Nanobody design against an IMS import disulfide relay-system protein

The target is the IMS import disulfide relay-system CHCH-CHCH-like Cx9C domain-containing protein from Malassezia.

Target sequence: MENAMETVGRNCATEMANFERCIVANKGDGSKCAEAQQALGQCAARAVPLLQAVKEQCGPAIRAYDSCMQRNAQKSDDELTEACTPMLRELWACTERVKAETSS

Starting nanobody, numbered sequentially along the chain: EVQLVESGGGLVQPGGSLRLSCAASGFTGRAYIDAWFRQAPGKEREGVSGIYGGRGVTYYADSVKGRFTISSDNAKNTVYLQMNSLRPEDTAVYYCARADPSPILPFFPFEYPYWGKGTLVTVSS

The two are predicted to dock like this:
Amino acid sequence: MENAMETVGRNCATEMANFERCIVANKGDGSKCAEAQQALGQCAARAVPLLQAVKEQCGPAIRAYDSCMQRNAQKSDDELTEACTPMLRELWACTERVKAETSS
Amino acid sequence: EVQLVESGGGLVQPGGSLRLSCAASGFTGRAYIDAWFRQAPGKEREGVSGIYGGRGVTYYADSVKGRFTISSDNAKNTVYLQMNSLRPEDTAVYYCARADPSPILPFFPFEYPYWGKGTLVTVSS
Repeated sequence: MENAMETVGRNCATEMANFERCIVANKGDGSKCAEAQQALGQCAARAVPLLQAVKEQCGPAIRAYDSCMQRNAQKSDDELTEACTPMLRELWACTERVKAETSS
Repeated sequence: EVQLVESGGGLVQPGGSLRLSCAASGFTGRAYIDAWFRQAPGKEREGVSGIYGGRGVTYYADSVKGRFTISSDNAKNTVYLQMNSLRPEDTAVYYCARADPSPILPFFPFEYPYWGKGTLVTVSS
């Protein structure tokens, strides 16, 4: 069975090449490659329905995790981990539910 | 200027061990994930292991679970991948990557903007 990265490689070859070239041109600093990264992400979401479904269906879990990380940005690493691990686990659980629903 | 530098690759016999290092410099965020990816000839780059915030929460690909261990030394701003019980199918270029903030789907390489140049690991049969 074809995995998600093989599907992206087949269907988004141009976008992958553009992103990879930008990364190499910037010596591994892809912060200067946001446009190419966004284009690849959009292509991947079109090519792999699972990626789009996770972003759409797990929005609340995504926002909860992101908000937790922001609220706890000034805490020690141990405190940040303790506070935000439950949100991360919920996000992964949502991802697994969506993955199961999109399997044929 | 941000930089990720891998080291520790080499030639090893099946059943052997290697420890990869990834030294990070120039980064200021704390809500990041460091991850190891690998790419064998003719295959797509795949996620191996990751660690959030330089400590705490870790993940592993099923193919390496129980054999590989990710860890960090925050004082040295360095992440390690201890690879035990190596197999010929572990042969690949191993890349260190970082995303800040941590991505939703951490196994996908396009979620990571920062990359090292890679270090080659060869496991001879």

Everything said here about binding, structures and outcomes alike, comes from computational prediction rather than measurement.

The first mutant, L105F+P113A, is predicted to be advantageous relative to the starting design. Both positions lie in CDR3. Leu105 only grazes the target's Leu51, Val54 and Thr95, whereas phenylalanine rests against Leu51 and Val54, so the larger ring probably fills this hydrophobic patch better. Ala113 keeps the packing and backbone hydrogen bond that proline has with the target's Gly30. Neither edit is tested alone, so the credit stays with the pair. This mutant becomes the reference, the design that new edits are made on and compared with.

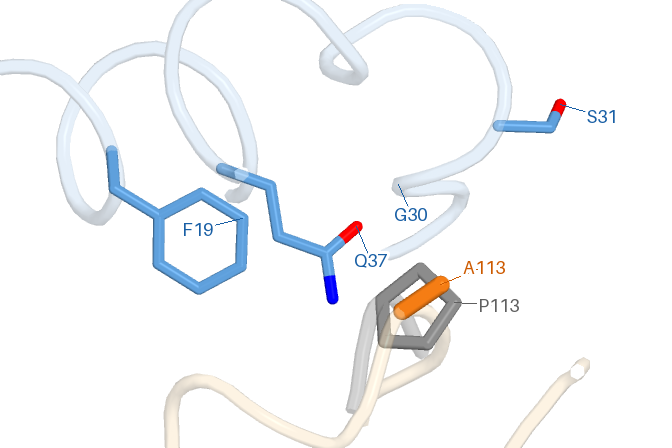
P113A near the target's Phe19, Gly30, Ser31 and Gln37, with the old side chain gray, the new one orange and target residues blue. In every panel, a dashed line is a polar contact in that particular model; some don't hold up in repeat predictions, and the text doesn't count them.

F108E+Y112L, also in CDR3, is predicted to be severely damaging. In the reference, Phe108 lies against the target's Met1, Ala4, Met5 and Leu51, while Tyr112 brushes its Phe19 and Gln37. The mutant cannot be placed reliably on the target. A charged glutamate is a poor chemical match for that nonpolar surface, although the loss of the tyrosine may matter just as much.

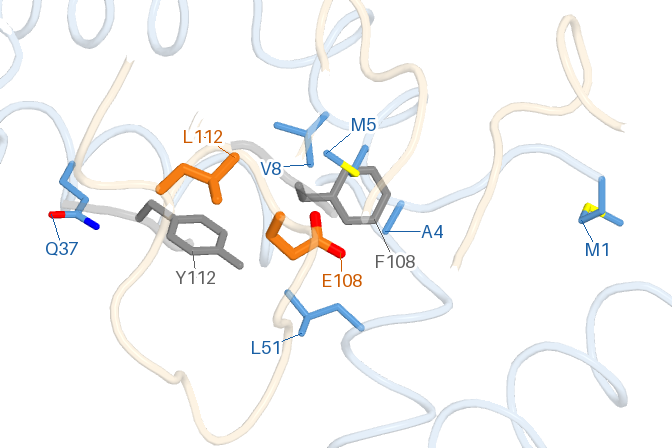
F108E+Y112L with the target's Met1, Ala4, Met5, Val8, Gln37 and Leu51.

For E111P, the predicted effect is strongly damaging. Glu111 in CDR3 has only a slight contact with the target's Gln37, yet with proline there no dependable binding arrangement emerges. So small a contact does not explain the result. Proline restricts backbone angles and lacks an amide hydrogen, so it may distort the loop.

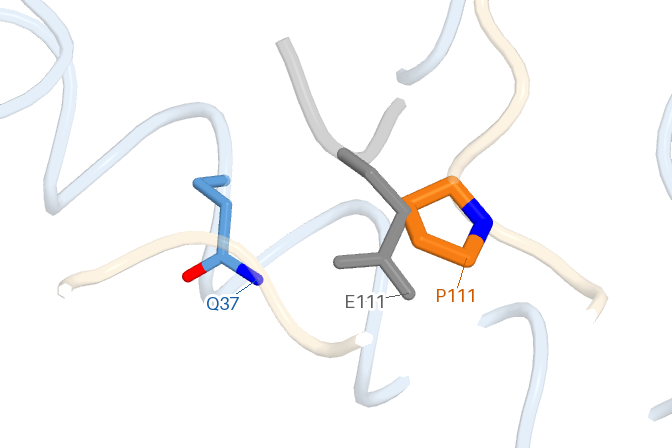
E111P beside the target's Gln37.

The CDR3 pair S102F+F108A is predicted to be highly damaging. Ser102 sits against the target's Tyr65, and Phe108 covers the patch around its Met5 and Leu51. The mutant's position is too uncertain for new contacts to be read. Phenylalanine may crowd a site that suits serine, and alanine removes most of a hydrophobic side chain, but the effects cannot be separated.

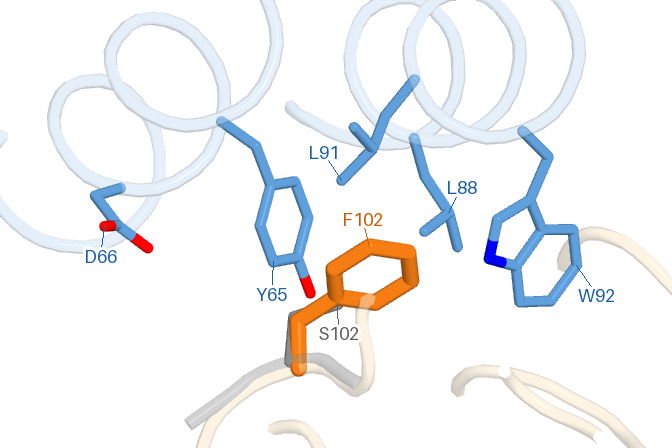
S102F with the target's Tyr65, Asp66, Leu88, Leu91 and Trp92.

In CDR1, Y32E is predicted to be damaging. Tyr32 leans on the target's Met69, while glutamate finds no lasting contact. Aromatic rings pair well with methionine's polarizable side chain, and losing that pairing is the likely cost.

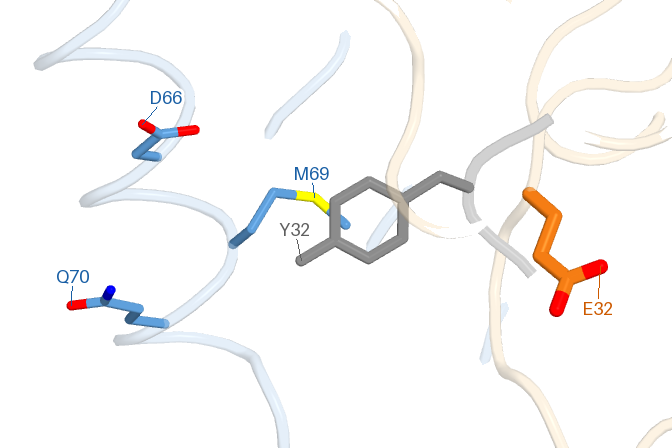
Y32E near the target's Asp66, Met69 and Gln70.

Y112D is predicted to be very damaging. The light contacts of Tyr112 with the target's Phe19 and Gln37 give way to a complex with no well-defined arrangement. This single edit shows that the position is more sensitive than its contacts suggest. The ring may support the shape of CDR3, which a short, charged aspartate would struggle to do.

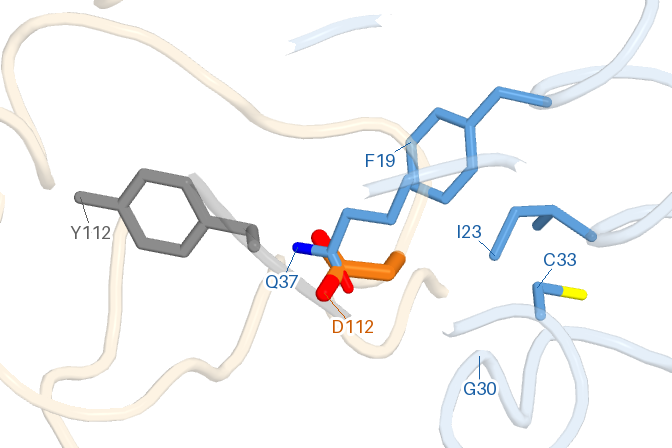
Y112D laid onto the reference pose, with the target's Phe19, Ile23, Gly30, Cys33 and Gln37.

Prediction finds G54V+F108L advantageous. In CDR2, Gly54 skims the target's Asp77 and Thr81, and valine has similarly faint contacts with Leu80 and Thr81. In CDR3, Leu108 keeps the packing on the target's Met5 and Leu51 but gives up Met1 and Ala4. Meanwhile the binder's Phe110 gains contact with the target's Val8 and Phe19. A smaller but still hydrophobic residue at 108 may let this nearby ring settle in, though the valine could also contribute. Both edits are carried into the new reference.

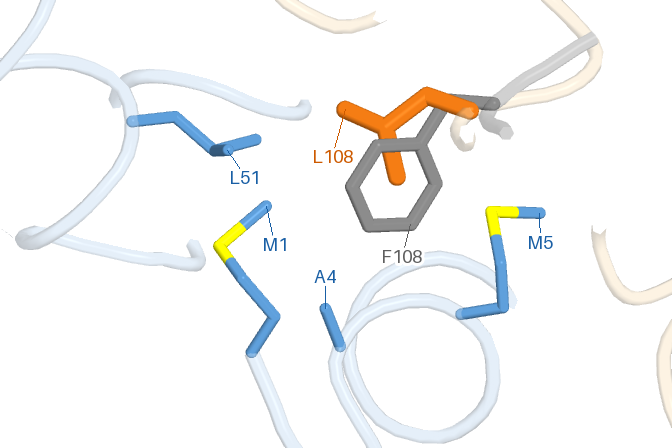
F108L with the target's Met1, Ala4, Met5 and Leu51.

Y112R is predicted to be severely damaging. Arginine holds no stable contact where tyrosine brushes the target's Phe19 and Gln37, and the whole nanobody shifts. The binder's Tyr52 gains packing and a hydrogen bond with the target's Tyr65, and its Tyr59 meets Glu96. In exchange, the binder's Val2, Glu44 and Ile104 leave the target's Asp29, Met5 and Ile62, respectively. Since both charges fare badly at 112, the missing ring is a likelier cause than the sign of the charge.

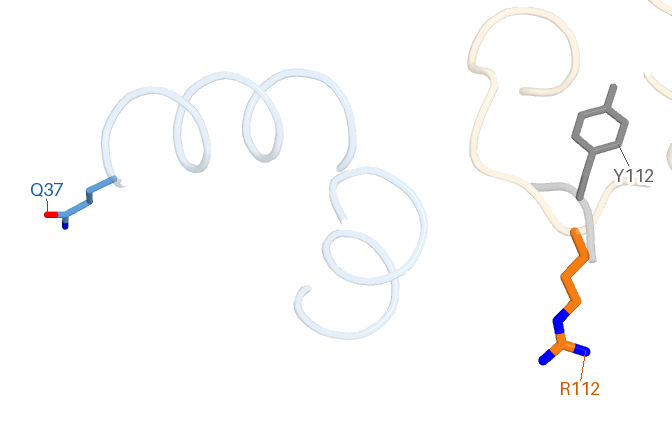
Y112R beside the target's Gln37.

The CDR2 edit Y52E is damaging in the prediction. Tyr52 packs against the target's Leu88 and Trp92 and hydrogen-bonds to the tryptophan. Glutamate retains only the Leu88 contact, presumably through its methylene groups. Tyrosine seems to suit this site because it offers both a broad nonpolar face and a polar tip.

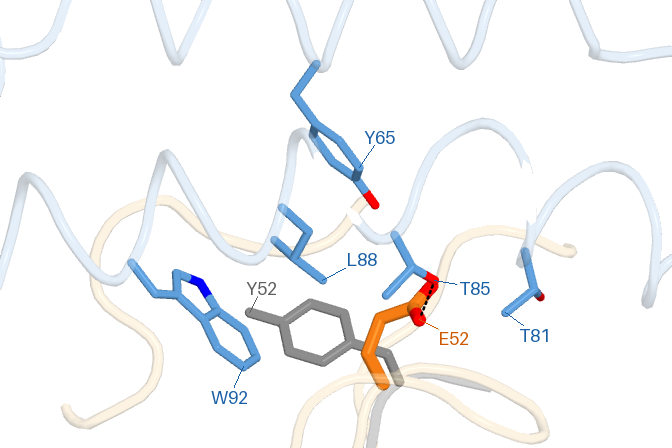
Y52E with the target's Tyr65, Thr81, Thr85, Leu88 and Trp92.

With P109S+Y114K, both in CDR3, the predicted outcome is highly damaging. Pro109 rests on the target's Met5, and Tyr114 lies against Asp29 and Ser31 in a target loop. No trustworthy placement is found for the mutant. Serine gives up proline's rigidity and nonpolar surface, while lysine replaces a flat ring with a flexible chain. Either change could be responsible.

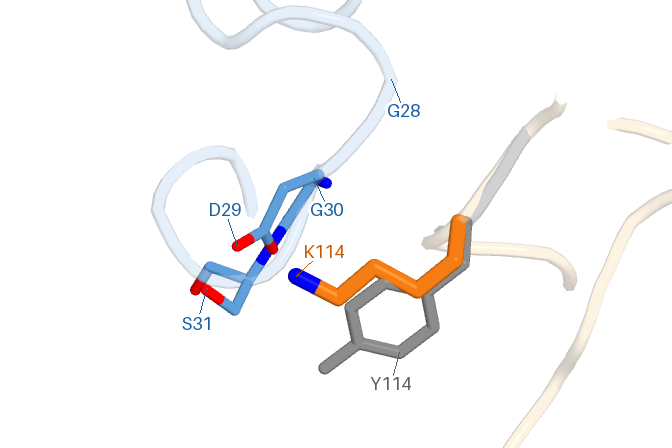
Y114K laid onto the reference pose, with the target's Gly28, Asp29, Gly30 and Ser31.

P109T+Y114V is predicted to be strongly damaging. The same contacts with the target's Met5, Asp29 and Ser31 are at stake, and again the complex is poorly defined. These compact, branched residues serve no better than serine and lysine, suggesting that the proline, the tyrosine or both matter for their particular shapes.

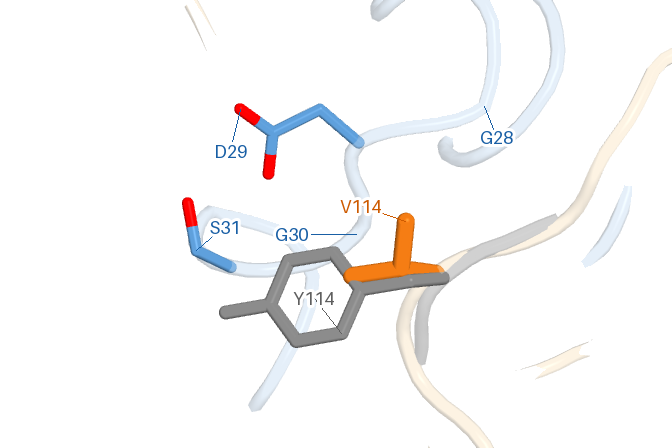
Y114V laid onto the reference pose, with the target's Gly28, Asp29, Gly30 and Ser31.

Y52D is predicted to be very damaging. Aspartate loses the tyrosine's packing and hydrogen bond with the target's Trp92 and scarcely reaches Leu88. The binder's Pro103 gains a backbone hydrogen bond to Trp92, but its Phe105 loses the target's Lys55. Aspartate is a methylene shorter than glutamate and brings charge with even less nonpolar surface, which may explain the larger penalty.

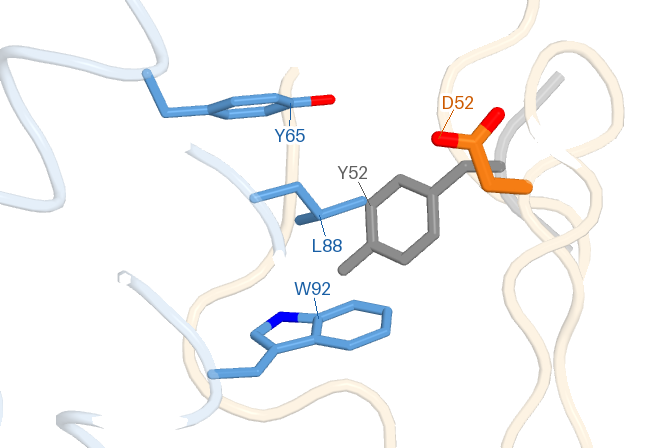
Y52D with the target's Tyr65, Leu88 and Trp92.

The predicted effect of F105Y+L108P in CDR3 is severely damaging. Phe105 sits against the target's Leu51, Val54 and Lys55, whereas tyrosine only grazes Thr95. Pro108 loses the target's Leu51 and hardly reaches Met5. The binder's Ile104 picks up the target's Val54, but its Glu44 and Phe110 lose Met5 and Phe19, respectively. The added hydroxyl may be unwelcome in a hydrophobic site, or proline may bend the loop away.

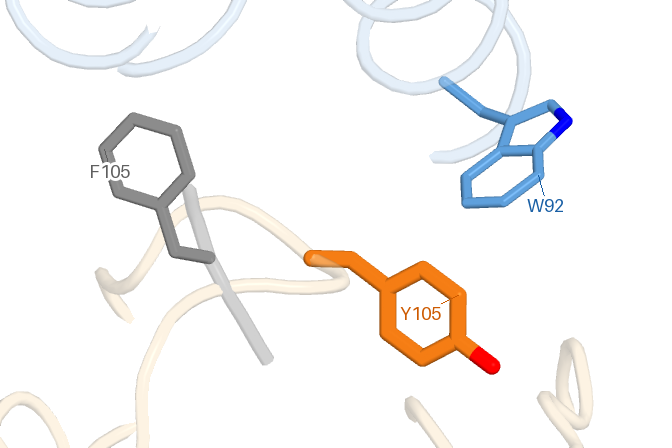
F105Y with the target's Trp92, the reference binder laid onto the mutant's pose.

F105L+Y112N is predicted to be highly damaging. It restores the starting leucine where Phe105 meets the target's Leu51, Val54 and Lys55, and puts a small amide where Tyr112 approaches Phe19 and Gln37. The mutant has no reliable placement. CDR3 loses aromatic bulk at both positions, and this pair alone cannot show which loss matters.

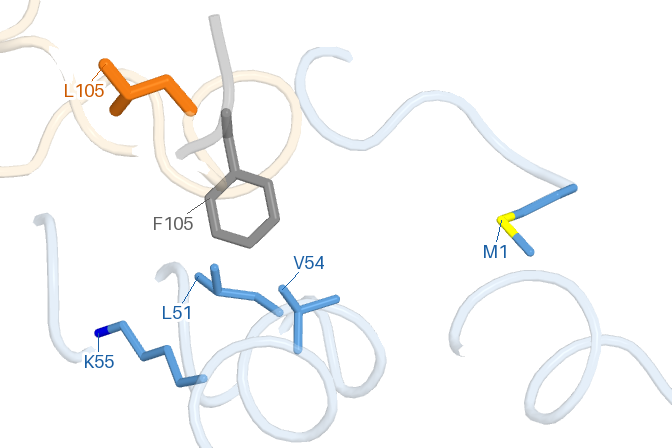
F105L with the target's Met1, Leu51, Val54 and Lys55.

On its own, Y112N is predicted to be strongly damaging. Even with Phe105 kept, replacing the tyrosine near the target's Phe19 and Gln37 leaves the complex ill-defined, so this edit is enough to account for the previous result. Acidic, basic and neutral polar replacements all do badly here. That fits a structural role for the ring, which its sparse target contacts would not reveal.

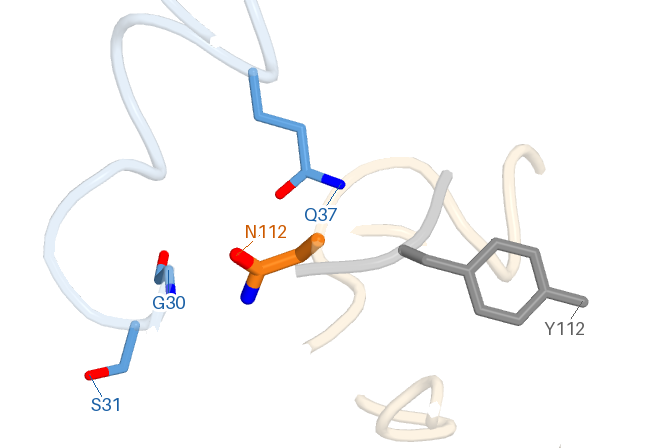
Y112N laid onto the reference pose, with the target's Gly30, Ser31 and Gln37.

R30F+I104Q is predicted to be very damaging. Arg30 in CDR1 hydrogen-bonds to the backbone of the target's Ala73 and Lys75, forms a salt bridge with Asp77 and packs on Leu80. Ile104 in CDR3 rests against the target's Lys55 and Ile62. The mutant yields no dependable arrangement. Phenylalanine cannot make arginine's polar interactions, and glutamine brings polarity to a nonpolar contact, so both edits are plausible causes.

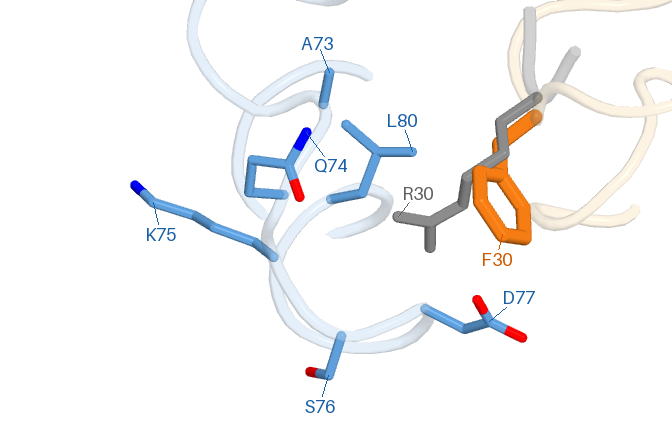
R30F laid onto the reference pose, with the target's Ala73, Gln74, Lys75, Ser76, Asp77 and Leu80.

In CDR2, R55L is predicted to be advantageous. Arg55 makes only glancing contact with the target's Thr81 and Thr85. Leucine nestles against Tyr65, Met69, Thr81 and Leu88, and the binder's neighboring Val54 gains a backbone hydrogen bond to Thr81. This largely hydrophobic surface probably accommodates a compact aliphatic side chain more readily than a long, charged one. The gain belongs to this single edit, and the mutant becomes the reference.

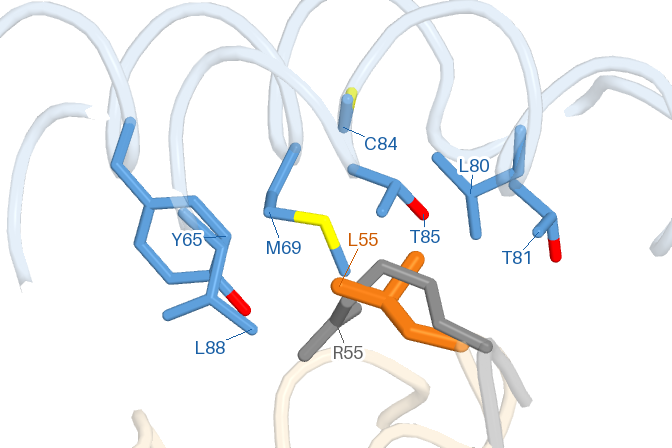
R55L with the target's Tyr65, Met69, Leu80, Thr81, Cys84, Thr85 and Leu88.

L108F+E111D, in CDR3, is predicted to be damaging. Phenylalanine keeps leucine's contacts with the target's Met5 and Leu51 and adds Ala44. However, the backbone hydrogen bond that Glu111 makes to the target's Gln37 in this reference fades to a slight contact with aspartate, and the binder's Ala31 loses the target's Met69. Extra packing at one position does not guarantee a better design, though the penalty cannot be assigned to either edit.

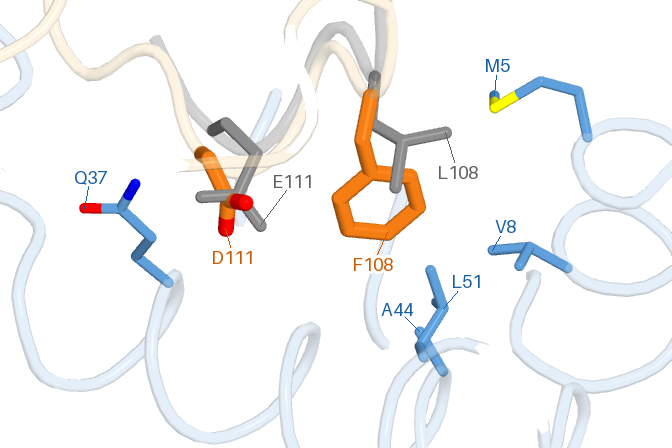
L108F+E111D with the target's Met5, Val8, Gln37, Ala44 and Leu51.

Prediction shows L108D+Y114R to be severely damaging. Asp108 abandons the target's Met5 and Leu51 and just brushes Ala4, while Arg114 lies against Gly28 instead of Asp29 and Ser31. The binder's Val2 also loses Asp29, and its Phe110 loses both the packing on Phe19 and the backbone hydrogen bond to Gln37. Charged residues at these positions appear to unsettle CDR3 more widely, although their separate shares are unknown.

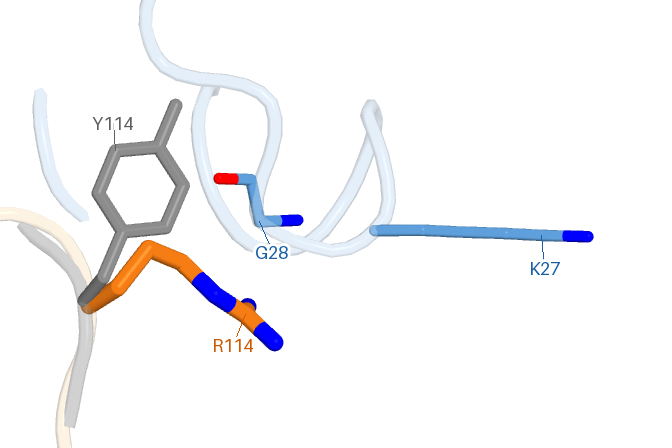
Y114R with the target's Lys27 and Gly28, the reference binder laid onto the mutant's pose.

The best design overall is G54V+R55L+L105F+F108L+P113A. It is predicted to be far better than the starting nanobody, and its interface is modelled with confidence.

Final sequence: EVQLVESGGGLVQPGGSLRLSCAASGFTGRAYIDAWFRQAPGKEREGVSGIYGVLGVTYYADSVKGRFTISSDNAKNTVYLQMNSLRPEDTAVYYCARADPSPIFPFLPFEYAYWGKGTLVTVSS

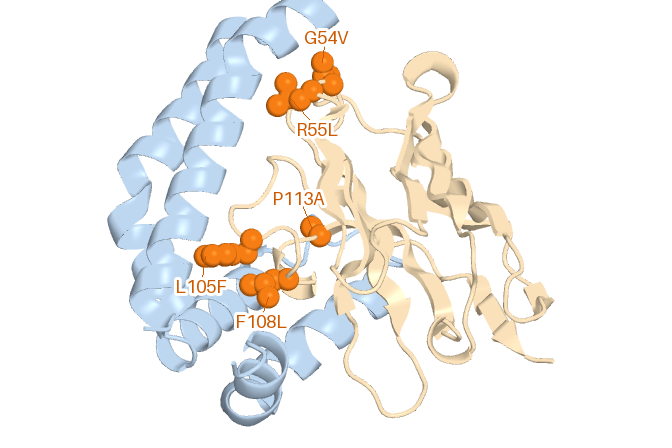
The final complex, with the target pale blue, the binder pale orange and side chains that differ from the start as orange spheres.

The predictions favor a binder that covers the target's hydrophobic helical surfaces with CDR3 and CDR2. In CDR3, Ile104 meets the target's Ile62, Phe105 covers Leu51, Val54 and Lys55, and Leu108 and Pro109 sit on Met5. Phe110 lies among the target's Met5, Val8, Phe19, Leu40 and Ala44. In CDR2, the predictions favor an aliphatic residue at 55, against the target's Tyr65, Met69 and Leu88, and tyrosine at 52, against Leu88 and Trp92. They also favor keeping the binder's tyrosines at 32 and 112, even though the latter makes little direct contact.

Polar interactions complete the modelled interface. The binder's Arg30 engages the target's Asp77 and nearby backbone, and its Val54 hydrogen-bonds to Thr81. Phe110 and Glu111 form backbone hydrogen bonds to the target's Gln37, while Ala113, Tyr114 and the framework residue Trp115 hold the target loop from Gly28 to Ser31.

The predictions disfavor acidic residues at binder positions 32 and 52, proline at 111, and charged or small polar residues at 112. On weaker evidence from paired edits, they also disfavor acidic residues, alanine or proline at 108, tyrosine at 105, phenylalanine at 102, and replacing Arg30, Ile104, Pro109 or Tyr114.